Scientist: What is the target, and where does the binder sit?

Colleague: It is a DUF2147 domain-containing protein from Nevskia. The site spans several strands and the loops around them, mixing hydrophobic, polar and charged residues.

Scientist: Here is the target: MKRGLSLQLGGLALAIAMIPAAMADARIWPEDAIVGRWLIASRDAVIDIHPARDGGGEYHGSIAWLLDKTYKAEDGPERAGKPLLDDRNPDPTLRSRPLIGLPMLTGLKFDGRDHWRDGRVYSSNDGRTYTVQVSLADTEHLKLRGYFGIPLLGLTSVWTRVQTLPNP

And the starting 76-residue minibinder: LEEYKEFVRKVSRGEITDEEAKEDVARLKAENEELLKKGGSELEIAVAKTILIQLDAYEINVKRKRPFPFPFSFDD

Predicted complex (target, then binder):
Amino acid sequence: MKRGLSLQLGGLALAIAMIPAAMADARIWPEDAIVGRWLIASRDAVIDIHPARDGGGEYHGSIAWLLDKTYKAEDGPERAGKPLLDDRNPDPTLRSRPLIGLPMLTGLKFDGRDHWRDGRVYSSNDGRTYTVQVSLADTEHLKLRGYFGIPLLGLTSVWTRVQTLPNP
Amino acid sequence: LEEYKEFVRKVSRGEITDEEAKEDVARLKAENEELLKKGGSELEIAVAKTILIQLDAYEINVKRKRPFPFPFSFDD
């Protein structure tokens, strides 16, 4: 069984594996299974996924850790060494928010089985918000699928659960 | 469309240099911008617009080297 490879390798061949894909789909997750800390696929941020505080059954996520915490010299002398901000947000009044602690995942709703759907993810890099859904490949790997515009052109990212933040 | 999907696969697999990626992005942008000028079906126009947005996001993420929630990868 090829794990961790998100390619369709349908197969005749396997285990988890000899567990067919249909049997893997039978797993029902607890609604809070995505709660915790996740290292994103590029390995330069950790996202803390948590229940919404309003108790409405939604899940949110915020940036808990960044590999690069500050602006560099190439960002200009006025910014260099200062904490990274949400400086490309389309709303000018939000541009002074720090990236650490930034709410970036919002509105994920558990479907009662194996997906958390109808979420939004905000990227501070381009100021865009993407539609997103989440599933678990296993307790340690979260699949995040998102799109902007047409769902057909969705992109997938695999995040890895972590117990502690890298380099505090 | 298929050329865009191939570009995304090459990027996701690390099979492309930064210079090759810049060339592919420039070509894909020009092709999809031309489709928008000439017109097409509603689906073709929507696909071209989406590709252009995703290519712009790619270029921003390469330049800024900040966390981006989606490294380029497709599920088939």
């Amino acid at each position: 069984m090829k794990r961790g490879l998100s390619l369709q390798l349908g197969g005749l061949a396997l285990a988890i594996a000899m567990i067919p894909a249909a049997m893997a789909d039978a797993r029902i997750w607890p609604e809070d299974a995505i709660v915790g800390r996740w290292l994103i696929a590029s390995r330069d941020a950790v996202i803390d996924i948590h229940p919404a505080r309003d108790g409405g059954g939604e899940y949110h996520g915020s940036i808990a850790w960044l590999l690069d915490k500050t602006y560099k010299a190439e960002d200009g002398p006025e910014r260099a060494g200062k904490p990274l901000l949400d400086d490309r947000n389309p709303d000018p009044t939000l541009r002074s928010r720090p990236l650490i602690g930034l709410p970036m995942l919002t509105g994920l709703k558990f479907d009662g089985r194996d997906h958390w759907r109808d979420g939004r993810v905000y990227s501070s890099n381009d100021g865009r918000t993407y539609t997103v859904q989440v599933s678990l490949a296993d307790t340690e790997h979260l699949k995040l699928r998102g799109y902007f515009g047409i769902p057909l052109l969705g992109l997938t990212s695999v995040w890895t659960r972590v117990q502690t933040l890298p380099n505090p | 469309l298929e050329e865009y999907k191939e570009f995304v696969r090459k990027v996701s697999r690390g099979e492309i240099t930064d210079e090759e990626a810049k060339e592919d992005v420039a070509r894909l942008k020009a092709e999809n911008e031309e489709l928008l000028k000439k017109g097409g079906s509603e689906l073709e126009i929507a696909v071209a617009k989406t590709i252009l947005i995703q290519l712009d996001a790619y270029e921003i993420n390469v330049k800024r080297k900040r966390p981006f929630p989606f490294p380029f990868s497709f599920d088939d």

Colleague: All structures and outcomes here are computed, with no measurement behind them. Each trial is compared with the template, the best design so far.

Scientist: Binder loop residue F68 rests against target S123. Evaluate F68W: better binder, worse, or equivalent?

Colleague: Predicted better, so it enters the template. W68 reaches target Y71, L84, L99 and N125, hydrogen-bonds to S124 and makes a backbone hydrogen bond to D44. The larger ring probably fills the space between these loops more fully.

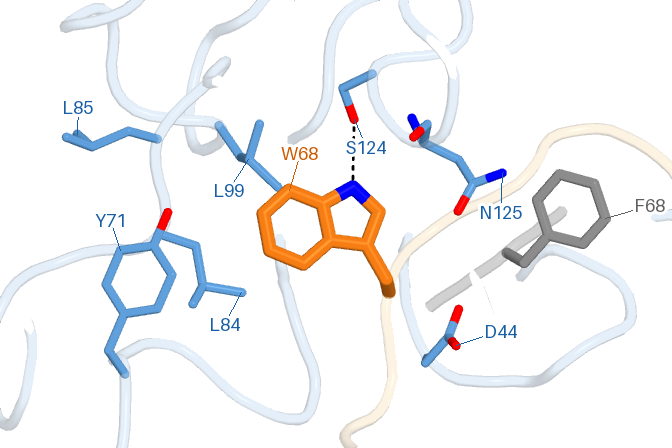
F68W near target D44, Y71, S124 and N125, with the old side chain gray, the new one orange and target residues blue. Throughout, dashed lines are the polar contacts of just the one model drawn; the text goes by what most predictions agree on, which may be fewer bonds.

Scientist: In that binder loop, F70 touches target S123 and N125, while P71 touches V121 and S123 and makes backbone hydrogen bonds to S157 and W159. Rate F70M with P71Q.

Colleague: Beneficial, by prediction, and both are kept. The pose shifts: M70 lies against target Y130, L144, G146 and L155, and Q71 hydrogen-bonds to S157. Flexible methionine may suit that largely hydrophobic patch, but neither mutation can be credited alone.

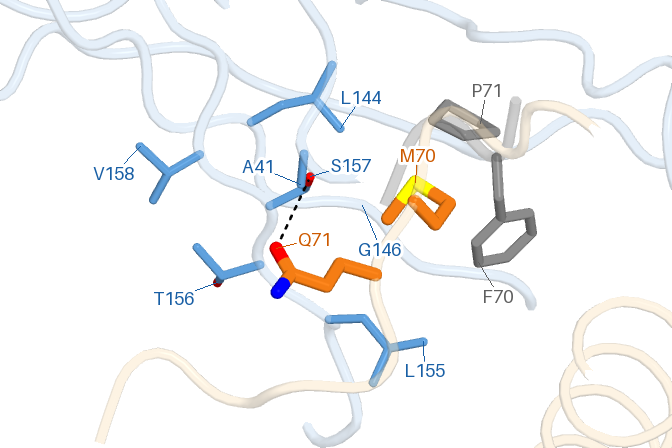
F70M and P71Q with target L144, G146, L155 and S157.

Scientist: R64, in binder helix 3, salt-bridges target D87 and contacts N125 and the like-charged R88. Is the binder improved by R64E?

Colleague: It appears not; predicted binding worsens. E64 pairs with target R88 but loses D87 and N125. A negative charge near D87 may cost more than the new bridge returns.

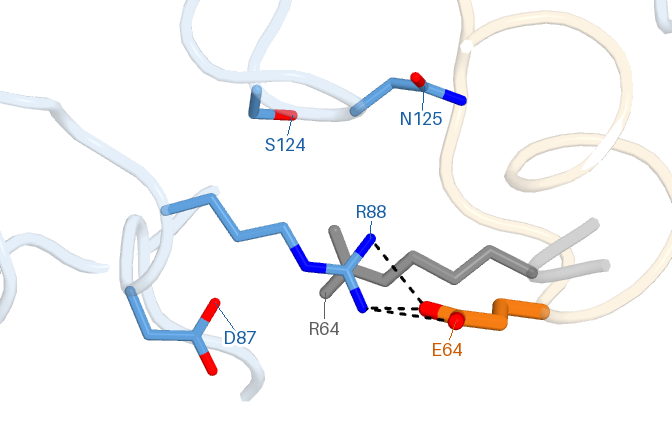
R64E with target D87, R88 and N125.

Scientist: Binder loop residue F72 leans on target L155. Is F72M better, worse, or equivalent?

Colleague: Computed to be better, and it joins the template. M72 only grazes L155, which doesn't explain the gain. The binder may settle differently, since its A46, I51 and A57 gain contacts with target I150, L153 and N125, respectively.

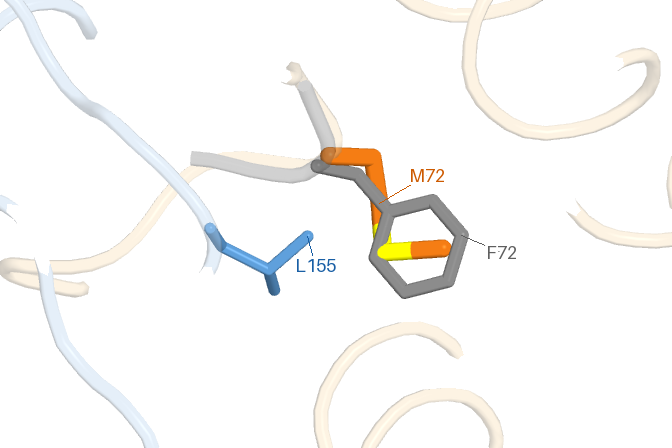
F72M beside target L155.

Scientist: Binder loop residue R66 salt-bridges target D75 and touches L84. How does R66D rate?

Colleague: Very harmful in the prediction, which yields no reliable pose. Plausibly, aspartate turns attraction to target D75 into repulsion.

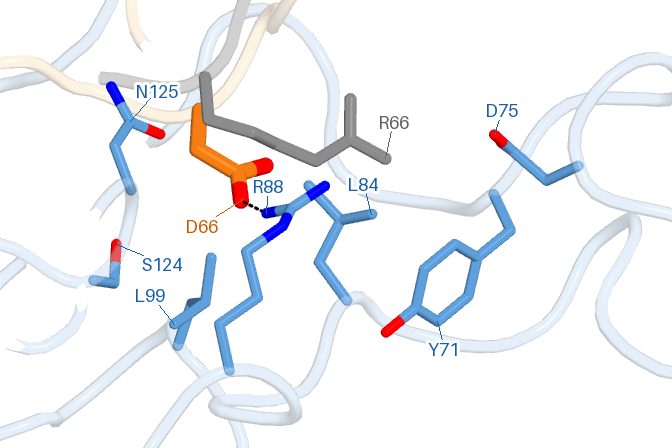
R66D with target D75, L84 and R88.

Scientist: I51, in binder helix 3, contacts target L153. Does I51F improve things?

Colleague: It appears not; modelled binding is far worse. F51 hardly reaches L153, and binder L1 and Y4 lose their hold on it. The bulky ring probably disrupts the cluster around that leucine.

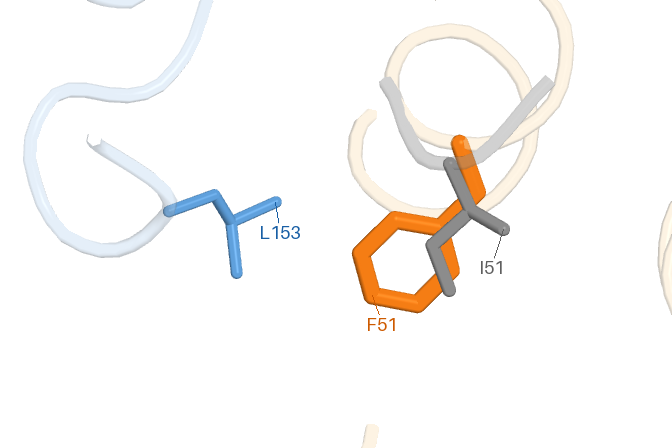
I51F beside target L153.

Scientist: Q54, in the same helix, hydrogen-bonds to target L153's backbone and touches L155. How would you evaluate Q54V?

Colleague: About equivalent, as predicted binding goes, so the template keeps Q54. Valine retains L155 but loses the hydrogen bond. That bond may be dispensable, or offset by a new one from binder T50 to target F148's backbone.

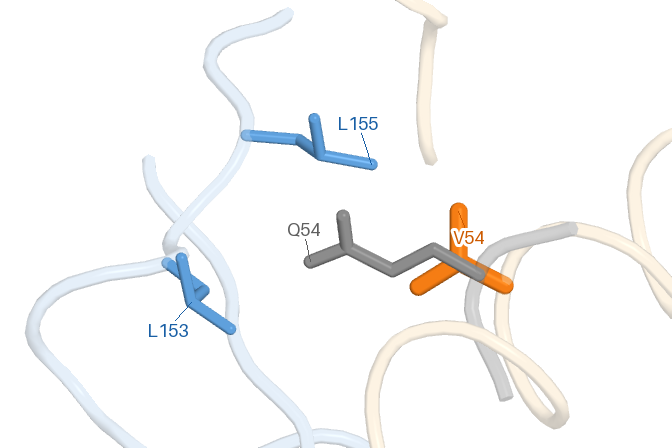
Q54V with target L153 and L155.

Scientist: Binder N61, also in helix 3, sits against target N125 with side-chain and backbone hydrogen bonds. Rate N61S.

Colleague: Most likely harmful, by the prediction. Only the backbone bond survives, suggesting that serine is too short to replace the amide.

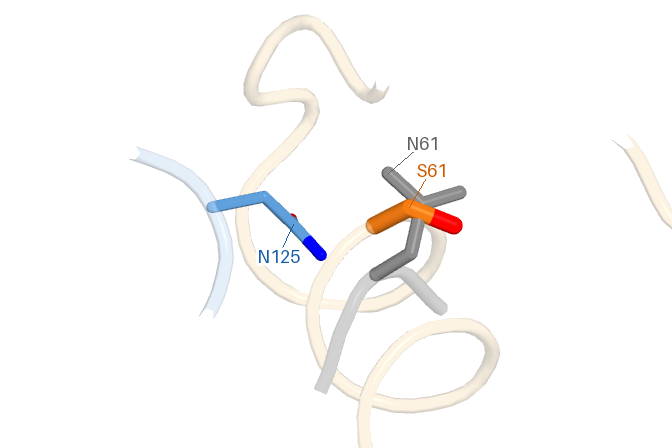
N61S beside target N125.

Scientist: In the current template, binder W68 touches just target N125. Does the reversal W68F help?

Colleague: Apparently not; computed binding worsens. F68 touches target S123, N125 and Y130, but binder N61 loses its hydrogen bonds to N125. Tryptophan may help hold its neighbours in position.

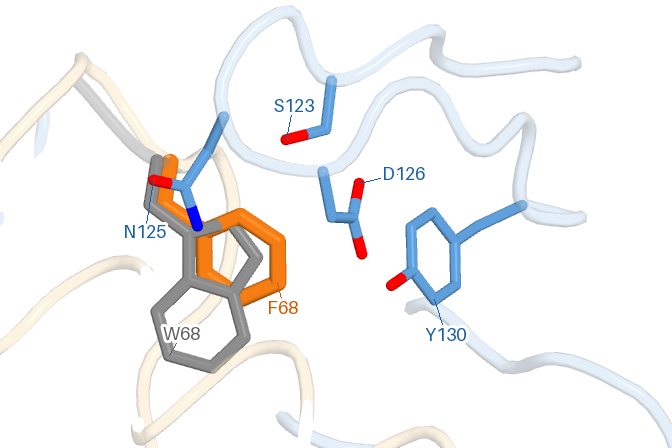
W68F with target S123, N125 and Y130.

Scientist: Binder R64 still bridges to target D87 and lies against R88. Is R64F better, worse, or equivalent?

Colleague: Predicted roughly equivalent, so R64 stays. Phenylalanine keeps the R88 contact while shedding both the salt bridge and the like-charge repulsion, effects that may cancel. That suggests glutamate's trouble is more than the lost bridge.

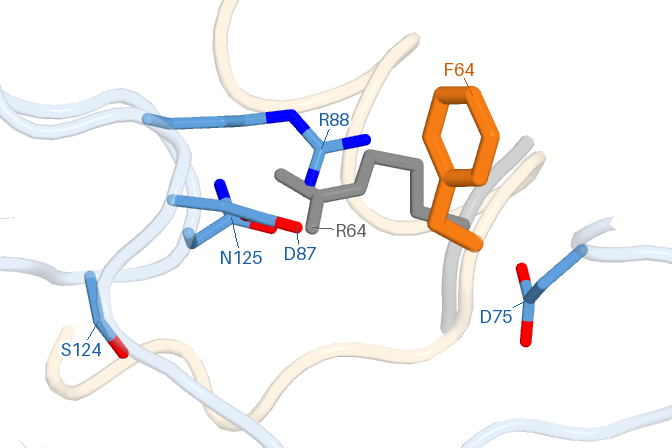
R64F with target D87 and R88.

Scientist: Back at binder W68, against target N125, how does W68Y rate?

Colleague: Harmful, the prediction suggests. Y68 touches target S123 and hydrogen-bonds to Y130, but leaves N125, and binder A57 loses its bond there too. Both smaller aromatics fall short, so tryptophan's size or shape probably matters.

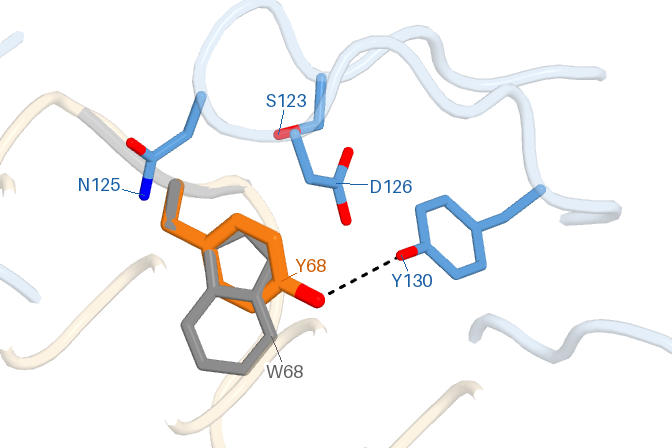
W68Y with target S123, N125 and Y130.

Scientist: T50, in binder helix 3, touches target L153. Is the binder improved by T50N?

Colleague: It appears not; expected binding drops. N50 keeps L153 and hydrogen-bonds to target F148's backbone, but binder L1, Y4 and I51 all lose L153. The polar gain seemingly cannot repay the hydrophobic loss.

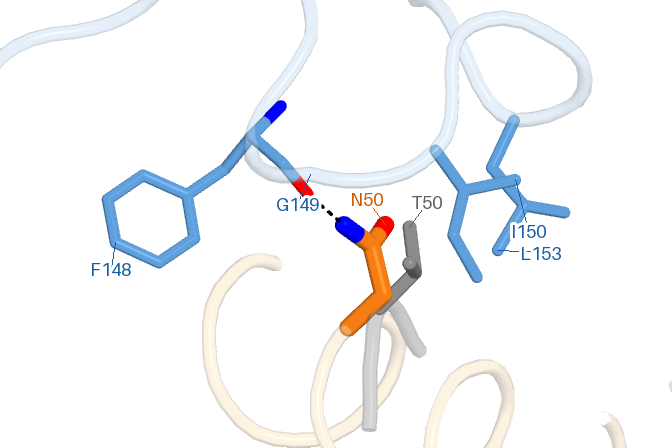
T50N with target F148, I150 and L153.

Scientist: K5, in binder helix 1, only brushes target L153. Evaluate K5L.

Colleague: A far worse binder, as modelled. L5 also just brushes L153, so its own contacts don't explain this. Binder L1, Y4 and I51 lose that leucine, perhaps because helix 1 shifts.

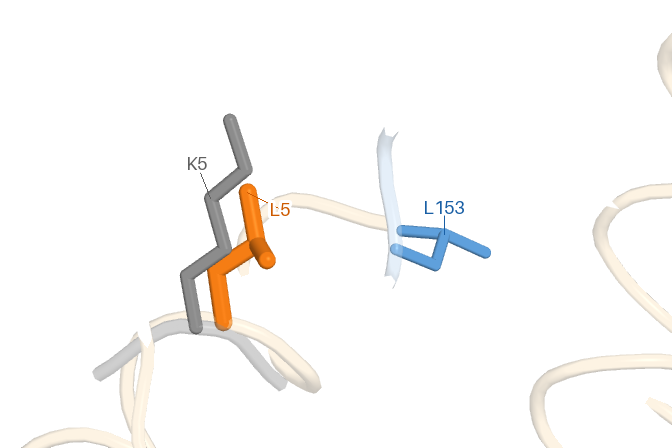
K5L beside target L153.

Scientist: Its binder neighbour Y4 rests on target L153. Rate Y4F.

Colleague: Predicted to be very harmful. F4 has no stable target contact, and the bridge from binder R66 to target D75 disappears. Only a hydroxyl is removed; it may help position the helix, though it shows no hydrogen bond to the target.

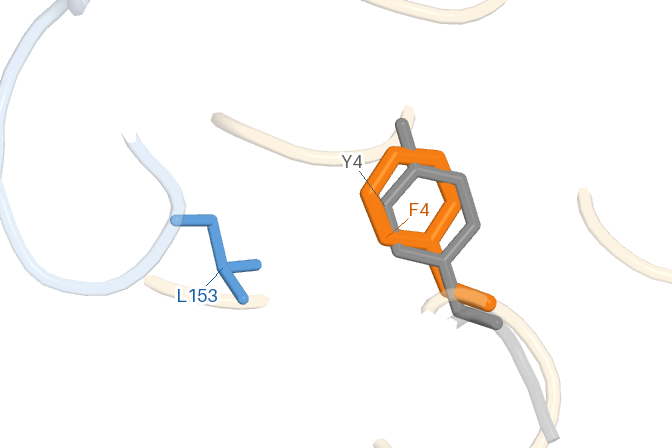
Y4F beside target L153.

Scientist: A57, in binder helix 3, makes a backbone hydrogen bond to target N125 and touches D126. Does A57K improve binding?

Colleague: It appears not; predicted binding is far worse, and no dependable pose emerges. Despite the nearby aspartate, there is probably no room for lysine.

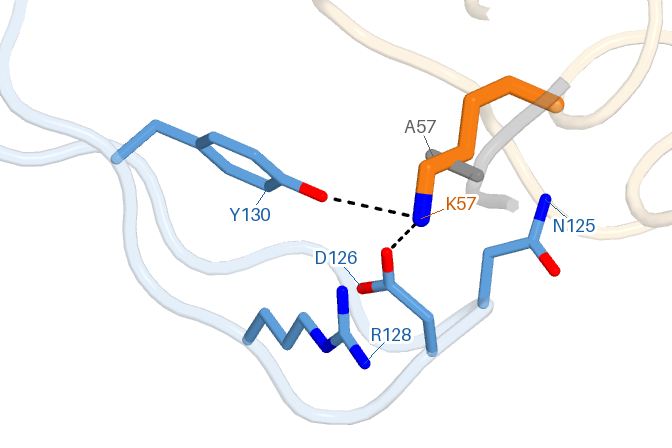
A57K with target N125, D126 and R128.

Scientist: L1, at the binder's N-terminal tip, touches target L153. Is L1M better, worse, or equivalent?

Colleague: Predicted better, and it is kept. M1 reaches both target L152 and L153, probably helped by its longer, flexible chain. Binder T50 also gains a hydrogen bond to target F148's backbone, and binder D75 meets target K143.

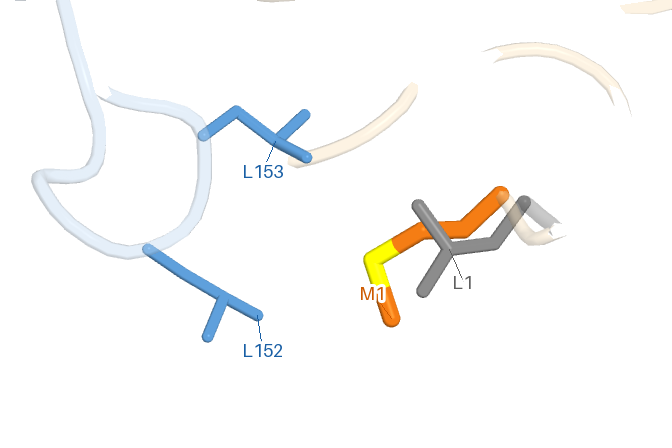
L1M with target L152 and L153.

Scientist: Which design is best overall?

Colleague: The one carrying L1M, F68W, F70M, P71Q and F72M. It is predicted to bind far better than the start, with a confidently modelled interface: MEEYKEFVRKVSRGEITDEEAKEDVARLKAENEELLKKGGSELEIAVAKTILIQLDAYEINVKRKRPWPMQMSFDD

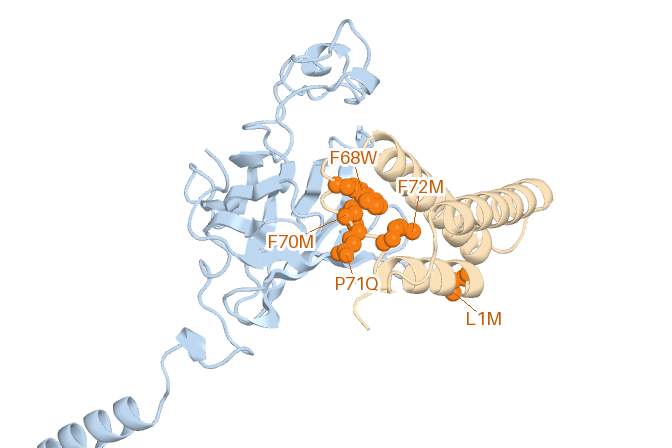
The final complex, with the target pale blue, the binder pale orange and side chains that differ from the start as orange spheres.

Scientist: So what does this target want from a binder?

Colleague: The predictions favor a close-fitting cluster around target L153, built from binder M1, Y4, K5, T50 and I51. Around target N125 and D126, they favor a small residue at binder position 57, asparagine at 61 and tryptophan at 68. Binder R66 supplies a positive charge for target D75. Along the target's strands, they favor methionine at 72 and the M70 and Q71 pair, tested only together. Binder positions 54 and 64 are more tolerant, accepting valine and phenylalanine respectively.

They disfavor acids at binder positions 64 and 66, lysine at 57, serine at 61 and smaller rings at 68. They also disfavor disturbing the cluster around target L153, even with a mutation that looks conservative or adds a hydrogen bond.